# A minibinder against a DUF4440 domain-containing protein

The starting design is a 91-residue minibinder that rests its second helix, two strands and C-terminal tail against a DUF4440 domain-containing protein from Pseudomonadota. Every structure and binding outcome described here is computed, not measured.

Target: MPSHVETLIALECSLHEPQIRCSAERLGARLHEQFREFGRSGAVYNRLSILAQVANADVQPTIWAQDFALETLSDDLALLTYRSAHIDQNGQLHRHTNRSSLWQWTDDGWQMRFHQGTPTEAFEKKTTEIGPHCVNGLT

Starting design: MSERKLDLREAERISARAAAALRRGDPEEYMSLILSLFDFAAENGAVSAVIRREGGRNIASFYDASGELLLERVIPTTDEIQQAMREDHLQ

Folding the sequences together gives this model.
Amino acid sequence: MPSHVETLIALECSLHEPQIRCSAERLGARLHEQFREFGRSGAVYNRLSILAQVANADVQPTIWAQDFALETLSDDLALLTYRSAHIDQNGQLHRHTNRSSLWQWTDDGWQMRFHQGTPTEAFEKKTTEIGPHCVNGLT
Amino acid sequence: MSERKLDLREAERISARAAAALRRGDPEEYMSLILSLFDFAAENGAVSAVIRREGGRNIASFYDASGELLLERVIPTTDEIQQAMREDHLQ
């Protein structure tokens, strides 16, 4: 049985997949009704604005993610943190970001309640370690 | 505008300011104002939105839980702005 950490990492990475992101129904199933996001730019999104963007999504970046850490805050609330970047066809990272997600257990399963991305310094890509990695289309 | 008696002055104000921000070449203010429109819609009962792009304009339609149209706004936009918004959220 996967642990909470494995489950929540898989759910987080699934939101990077084009098939999930481009479907308001599938993406919406993972977002809490009161979802909020502070984007890298400082812009503030709600569930409505995130879902509305799926109709315009025809090109998706490939997302690299590493250094996942989970903190269980209560029986139904978990904080997942990690570092992400866009990865190009040469395997180089850009748009390095510290990420946090608050996941809430509901009658409909785990739903993301909050997400924040904050620009950060370049970090070393961990291509040889055993651990979760997210690549667009693999998450 | 809306048959649900929303006070549309705030939506009109937001839309006009966003259009002005775009004309001034201020994409950060534009994005903030557009997202404020989504906040206004959600605070007033919107649960879904449809965005249609017609050249240099977005037509945003907001619907309540019963599927009734609450609000519709036509807002100028650019390819650069749309790409920036797509890249900013959740990734």
């Amino acid at each position: 049985m996967p642990s909470h950490v494995e489950t929540l990492i898989a759910l987080e990475c699934s939101l990077h997949e084009p098939q999930i992101r481009c479907s308001a129904e599938r993406l919406g199933a993972r977002l809490h009704e009161q979802f909020r996001e502070f984007g890298r730019s400082g812009a503030v999104y709600n569930r409505l604005s995130i879902l509305a963007q799926v109709a315009n999504a025809d090109v998706q970046p490939t997302i690299w993610a590493q250094d996942f850490a989970l903190e269980t805050l209560s029986d139904d609330l978990a904080l997942l943190t990690y570092r992400s970047a866009h990865i190009d066809q040469n395997g180089q990272l850009h748009r390095h970001t510290n990420r946090s997600s608050l996941w809430q257990w509901t009658d409909d399963g785990w739903q993301m309640r909050f997400h924040q991305g904050t620009p950060t310094e370049a970090f070393e890509k961990k291509t040889t370690e055993i651990g979760p990695h997210c690549v667009n289309g693999l998450t | 505008m809306s048959e649900r008696k929303l006070d549309l002055r705030e939506a009109e104000r937001i839309s006009a300011r966003a259009a002005a921000a775009l004309r001034r070449g201020d994409p950060e203010e534009y994005m903030s104002l557009i997202l404020s429109l989504f906040d206004f819609a959600a605070e007033n009962g919107a649960v879904s939105a449809v965005i249609r792009r017609e050249g240099g304009r977005n037509i945003a339609s907001f619907y309540d839980a019963s599927g009734e149209l609450l609000l519709e706004r036509v807002i100028p936009t650019t390819d650069e702005i749309q790409q920036a918004m797509r890249e900013d959220h959740l990734q």

On the binder's second helix, Leu35 packs against target Ala43 and Tyr45, Phe38 covers target Leu48, Ser49 and Ala52, and Asp39 forms a salt bridge with target Arg36. Binder strand residues Ala49 and Phe62 also meet target Leu48. Near the binder's C-terminus, Asp88 hydrogen-bonds to target Arg40, Ser41 and Tyr45, and the tail, His89 to Gln91, adds both polar and nonpolar contacts.

All mutations are in the binder. Each mutant is built on and compared with the reference, the best design so far.

## Glu54Arg + Ser66Asp + His89Ala

Glu54 and Ser66 have no lasting target contact, while His89 lies against target Tyr45, Ile50 and Gln53. The mutant is inferior by the score. Ala89 keeps only target Tyr45, and contacts elsewhere with target Ala43, Leu48 and Arg21 drop away. Thinner packing may contribute, but its effect cannot be separated from the two charge changes.

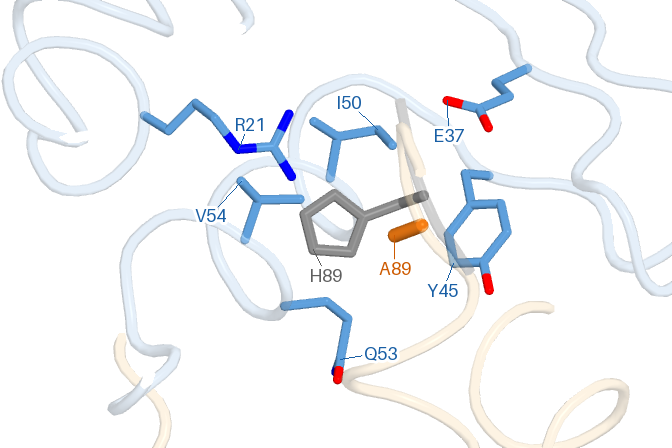
His89Ala, with the old side chain in gray, the new one in orange and target residues, including Tyr45, Ile50 and Gln53, in blue. The close-ups each come from a single predicted structure, whose polar contacts are dashed; the text follows the consensus of the predictions, so the two can differ.

## Phe38Tyr + Ala46Arg + Arg86Pro

Phe38 covers the patch around target Leu48, which Ala46 grazes, and Arg86 brushes target Gln53, Ala57 and nearby residues. The result is a large predicted loss, with no reliable placement of the binder. Proline may disrupt the third helix, or the added hydroxyl may fit poorly at position 38.

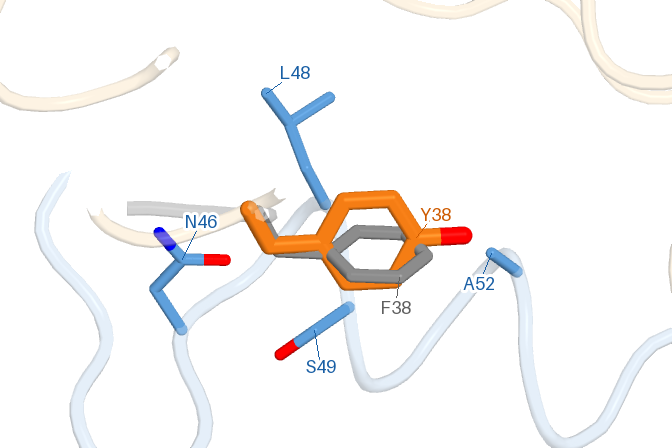
Phe38Tyr beside target Asn46, Leu48, Ser49 and Ala52.

## Arg9Ala + Ser66Asp

Neither Arg9, in the first helix, nor Ser66, in a loop, steadily touches the target. By the score this mutant is far inferior, and its binding mode is uncertain. Both mutations make the binder more negative, but the contacts do not explain the result.

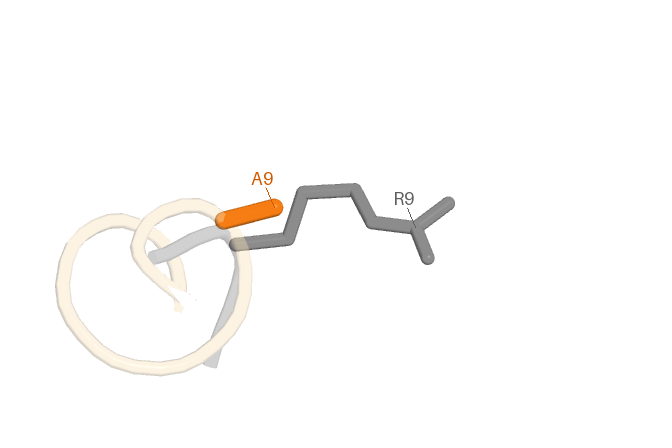
Arg9Ala, with no target residue near enough to draw.

## Ala41Leu + Ser48Ala + Gln91Phe

Ala41 and Ser48 skim target Leu48. Gln91 hydrogen-bonds to target Leu15, His86 and Arg99, the latter two through its own backbone. A predicted loss follows, and the complex is not confidently modelled. Phenylalanine lacks glutamine's hydrogen-bonding amide, a plausible cause that is not tested alone.

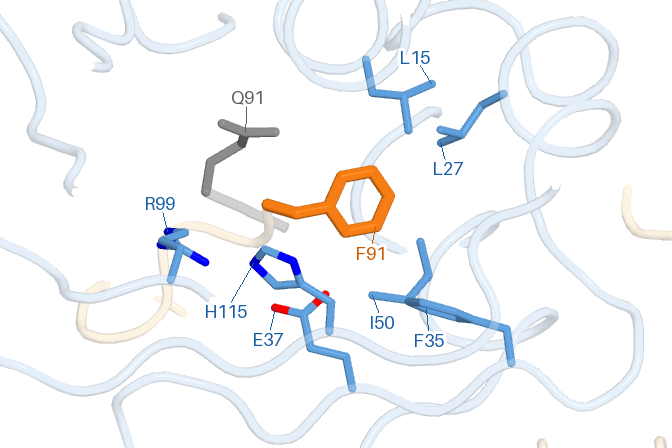
Gln91Phe among target residues including Leu15, Phe35, Arg99 and His115.

## Glu29Arg + Phe38Tyr + Gln91Arg

Glu29 has no regular target partner, Phe38 sits over target Leu48, and Gln91 nestles against target His16, Arg21 and Ile63. The combination is far inferior by the score and yields no dependable pose. An arginine at the terminus could be repelled by target Arg21 and Arg99, although Tyr38 is also suspect.

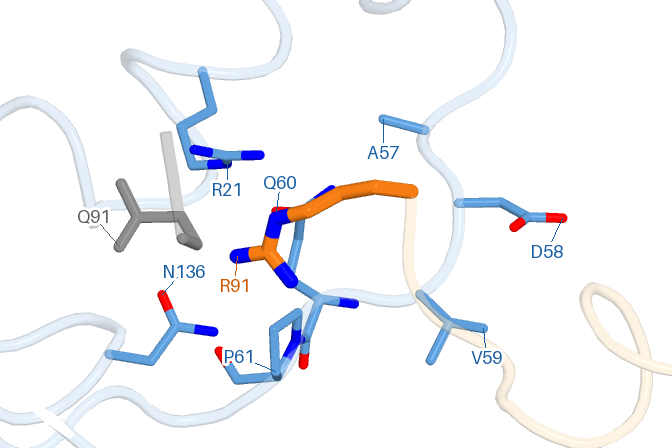
Gln91Arg, overlaid on the reference pose, near target Arg21, Asp58 and Pro61.

## Glu68Arg + His89Ala

Glu68 is a loop residue outside the interface, and His89 meets target Tyr45, Ile50 and Gln53. The predicted loss is large, and the binder's position is unresolved. Both His89Ala mutants so far also turn a glutamate into arginine, so the alanine need not be responsible.

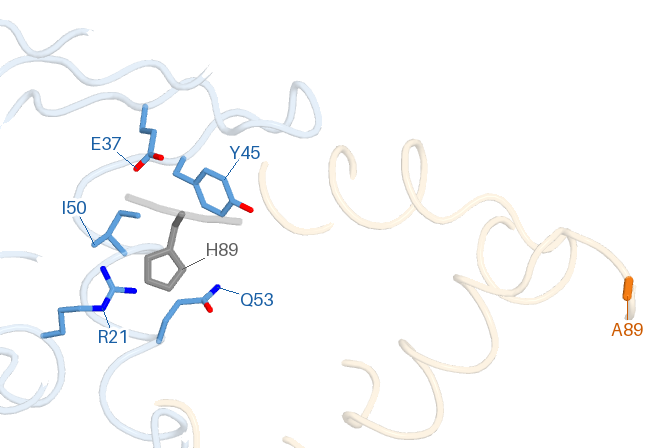
His89Ala, overlaid on the reference pose, near target Tyr45, Ile50 and Gln53.

## Phe38His + Ser48Phe + Leu90Ala

Phe38 rests on target Leu48, with Ser48 at the margin, while Leu90 packs against target Glu37, Met112 and His115. This mutant is far inferior by the score. No trustworthy complex emerges, perhaps because hydrophobic packing is reduced at helix and tail together while a bulky ring is added to the strand.

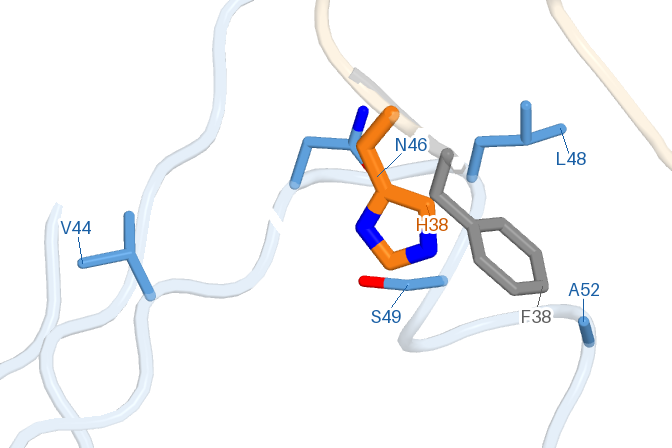
Phe38His, overlaid on the reference pose, near target Asn46, Leu48 and Ala52.

## Gly56Asp + Ile59Thr + His89Ala

Gly56, in a loop, and Ile59, in the second strand, make no persistent target contact. His89 spans target Tyr45, Ile50 and Gln53. The mutant is superior by the score and becomes the reference, carrying all three mutations forward.

Ala89 again touches only target Tyr45, and binder Gln91 loses its packing with target Arg21, so these contacts do not explain the improvement. The differing fates of the His89Ala mutants suggest that the accompanying mutations matter, possibly through the binder's own fold or surface.

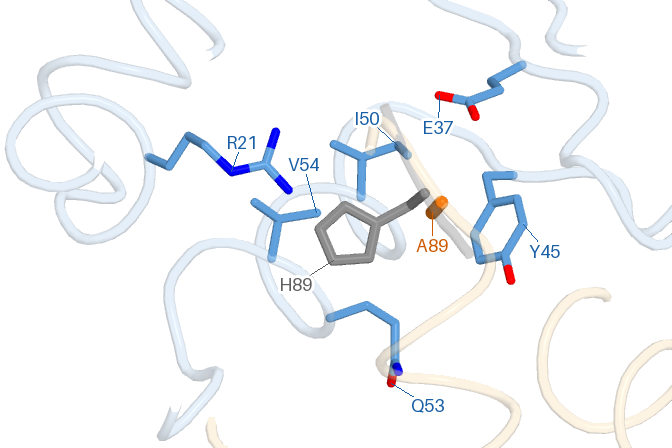
His89Ala with target Tyr45, Ile50, Gln53 and Val54.

## Met31Arg + Ser48Ala + Ala89His

Met31 lightly touches target Ser41, Ala43 and Tyr45, Ser48 grazes target Leu48, and Ala89 rests on target Tyr45. The outcome is a predicted loss. Yet Arg31 gains a hydrogen bond to target Ser41, and His89 reaches target Ile50 and Val54 and hydrogen-bonds to target Gln53. These additions may not repay the cost of partly burying polar groups.

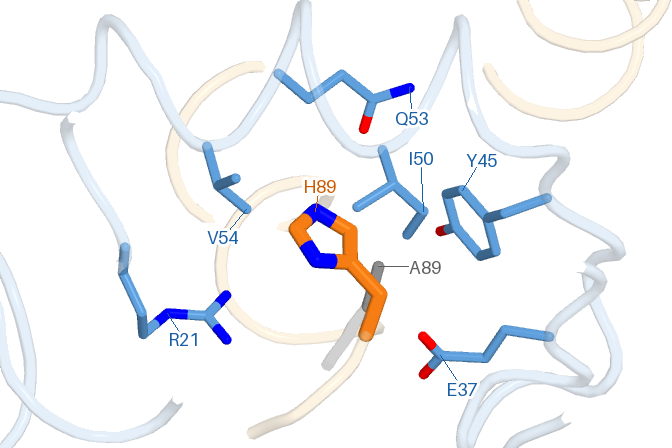
Ala89His with target Tyr45, Ile50, Gln53 and Val54.

## Phe38His + Ala89Met

Phe38 covers target Leu48, Ser49 and Ala52, and its backbone hydrogen-bonds to target Asn46. Ala89 touches target Tyr45. The pair proves inferior by the score. Met89 extends to target Ile50, Gln53 and Val54, but His38 loses target Ala52 and Asn46. The smaller, more polar ring probably suits this patch less well, and extra tail packing does not appear to compensate.

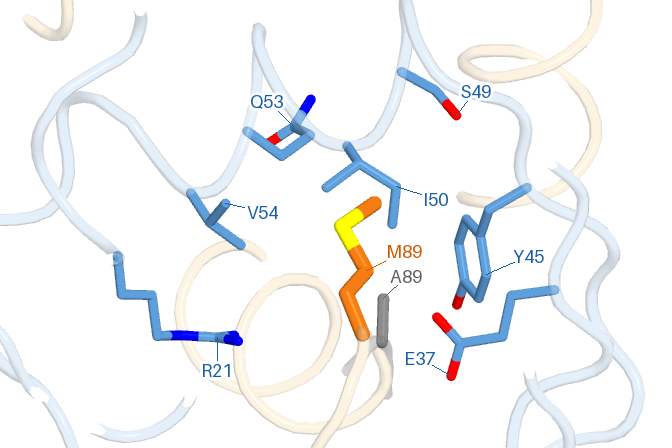
Ala89Met beside target Tyr45, Ile50, Gln53 and Val54.

## Ala42Leu + Ala46Pro

Both alanines sit at the edge of target Leu48, with Ala42 also close to target Asn46. Replacing them brings a large predicted loss and leaves the pose in doubt. Leucine may crowd the end of the second helix, or proline may distort the following loop.

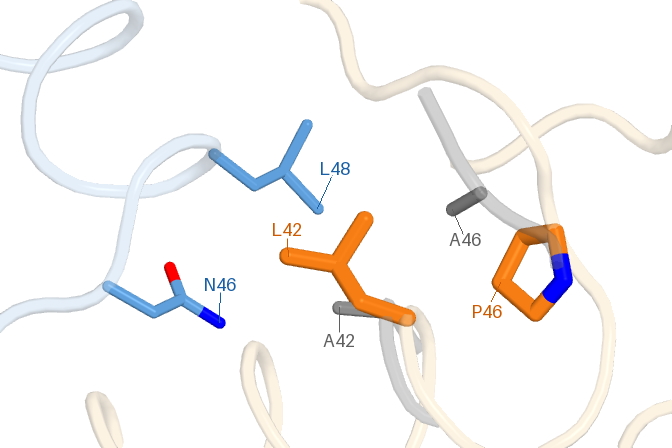
Ala42Leu + Ala46Pro, overlaid on the reference pose, near target Asn46 and Leu48.

## Ser48Ala + Ala49Ser

In the first strand, Ser48 only brushes target Leu48, whereas Ala49 packs against it. By the score, the mutant is far inferior. Ser49 makes only glancing contact, and binder Phe62 also loses its hold on target Leu48. A hydroxyl probably sits poorly in this nonpolar cluster.

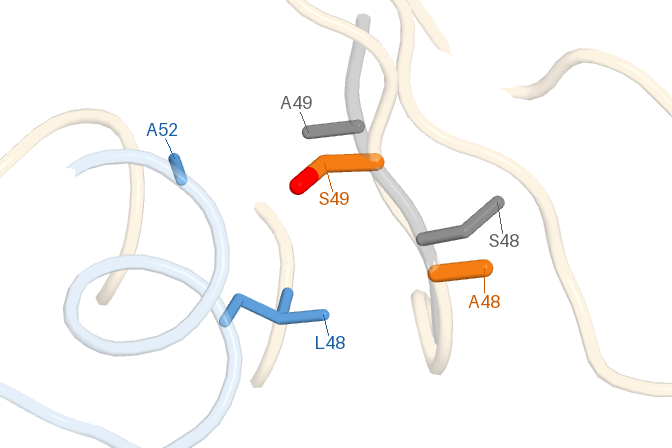
Ser48Ala + Ala49Ser beside target Leu48 and Ala52.

## Ala46Ile + Leu90Glu

Ala46 skims target Leu48, and in this reference Leu90 lies against target Leu27, Ile50 and His115. A large predicted loss results, without a reliable pose. Glutamate would put a charge among nonpolar side chains and near target Glu37, though the bulkier Ile46 may contribute too.

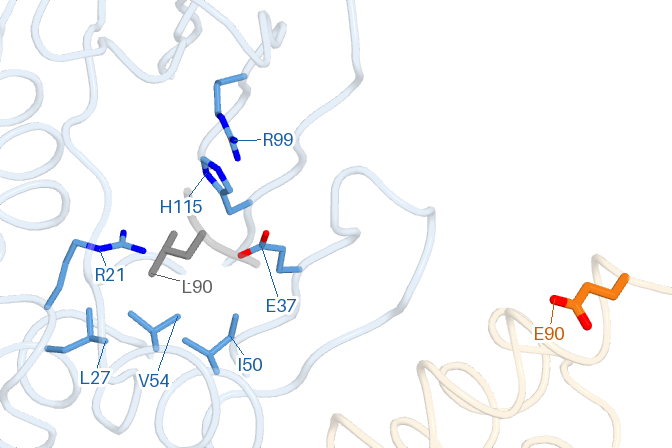
Leu90Glu, overlaid on the reference pose, near target Leu27, Glu37, Ile50 and His115.

## Glu10Val + Ser48Ala

Glu10, in the first helix, has no stable target contact, and Ser48 grazes target Leu48. This mutant gives a predicted gain, and both mutations pass into the new reference.

Neither site adds contacts, but binder Gln91 now packs against target His16 and hydrogen-bonds to it and to target Tyr82. The benefit may be an indirect reseating of the tail. Ser48Ala also appears in inferior mutants, and neither mutation can be credited alone.

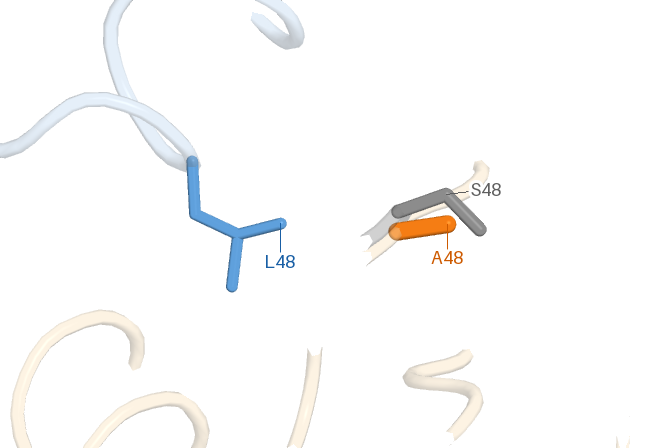
Ser48Ala beside target Leu48.

## Ala41Met + Ile51Trp + Met85Gln

Ala41 and Ile51 lightly touch target Leu48 and Ala52, respectively, and Met85 leans on target Gln53. The mutant is far inferior by the score. Trp51 packs against target Ala52 and Gln85 keeps target Gln53, but binder Gln91 trades target His16 and Tyr82 for target Pro61. The added bulk may shift the binder enough to break those terminal hydrogen bonds.

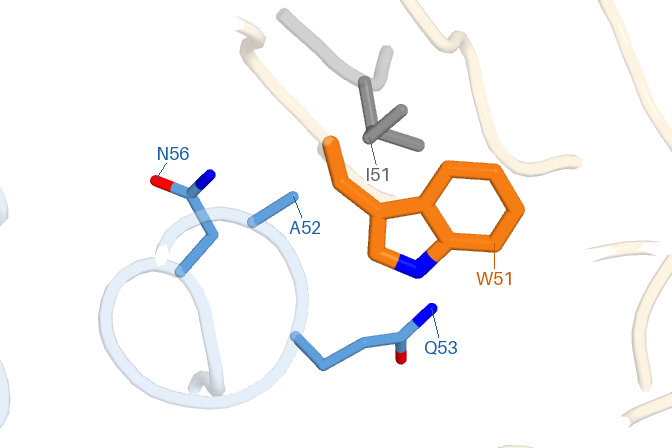
Ile51Trp beside target Ala52, Gln53 and Asn56.

## Leu22Glu + Gln82Glu

Leu22 and Gln82 lie in the first and third helices, neither in steady contact with the target. The predicted loss is large. The glutamates also stay out of the interface, yet binder Arg86 loses target Ala57 and binder Gln91 loses target His16. An indirect effect seems likely, perhaps from disturbing the binder's own packing at position 22.

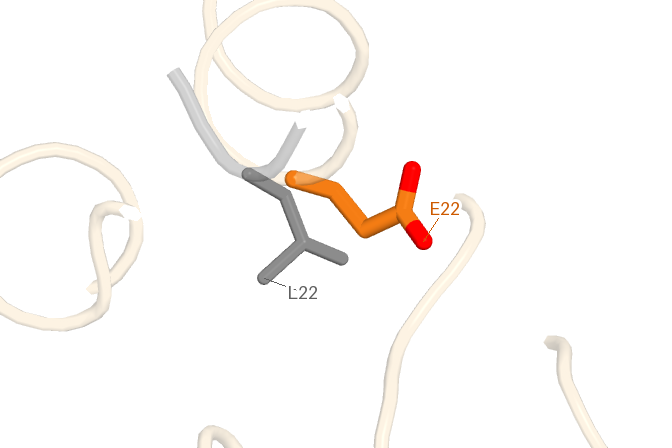
Leu22Glu, with no target residue within drawing range.

## Met31Leu + Leu35Arg + Leu90Gln

Leu35 packs against target Ala43 and Tyr45, which Met31 only brushes, and Leu90 meets target Ile50 and His115. This combination is far inferior by the score and cannot be placed with confidence. Two nonpolar interface residues become charged or polar, which probably compromises both helix and tail.

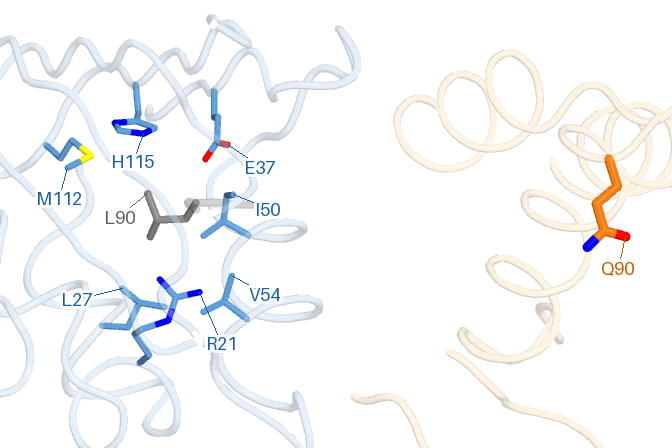
Leu90Gln, overlaid on the reference pose, near target Glu37, Ile50 and His115.

## Glu10Val + Ser48Ala + Gly56Asp + Ile59Thr + His89Ala

The best design overall carries these five mutations. It is far superior to the start by the score, and its interface is confidently predicted.

Final design: MSERKLDLRVAERISARAAAALRRGDPEEYMSLILSLFDFAAENGAVAAVIRREGDRNTASFYDASGELLLERVIPTTDEIQQAMREDALQ

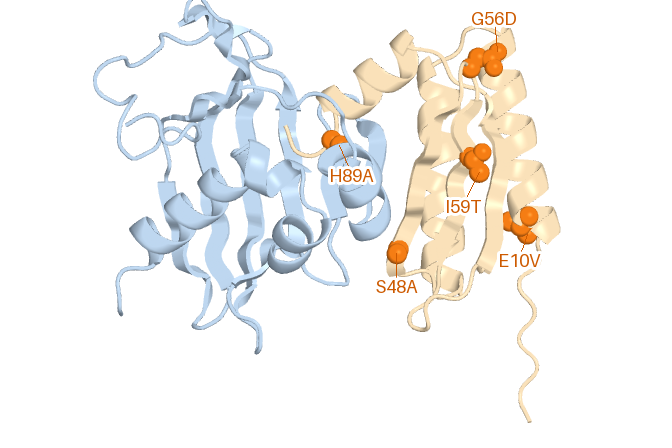
The whole final complex, with the target in pale blue, the binder in pale orange and the side chains that differ from the start as orange spheres.

## What the target wants from a binder

The predictions favor two contact regions, although mutations made in groups leave each positional preference an inference. The first is largely nonpolar. Binder Phe38, Ala49 and Phe62 surround target Leu48, and binder Leu35 covers target Ala43 and Tyr45. Beside them, the binder's acidic Asp39 pairs with target Arg36 and hydrogen-bonds to target Asn46.

The second is the binder's C-terminal end. Glu87 forms a salt bridge with target Arg95, and Asp88 hydrogen-bonds to target Arg40, Ser41 and Tyr45. Like Asp39 and Phe62, these two binder residues are never varied. Alanine suffices at position 89, position 90 appears to need a hydrophobic side chain against target Ile50 and His115, and glutamine at 91 supplies hydrogen bonds to target His16, Tyr82, Ser84 and Arg99.

The predictions disfavor mutants with more polar residues at binder positions 35, 38, 49 or 90, added bulk at 41, 42 or 46, proline at 46 or 86, or phenylalanine or arginine at 91. Extra contacts alone do not ensure a predicted gain, and positions outside the interface cannot be assumed neutral.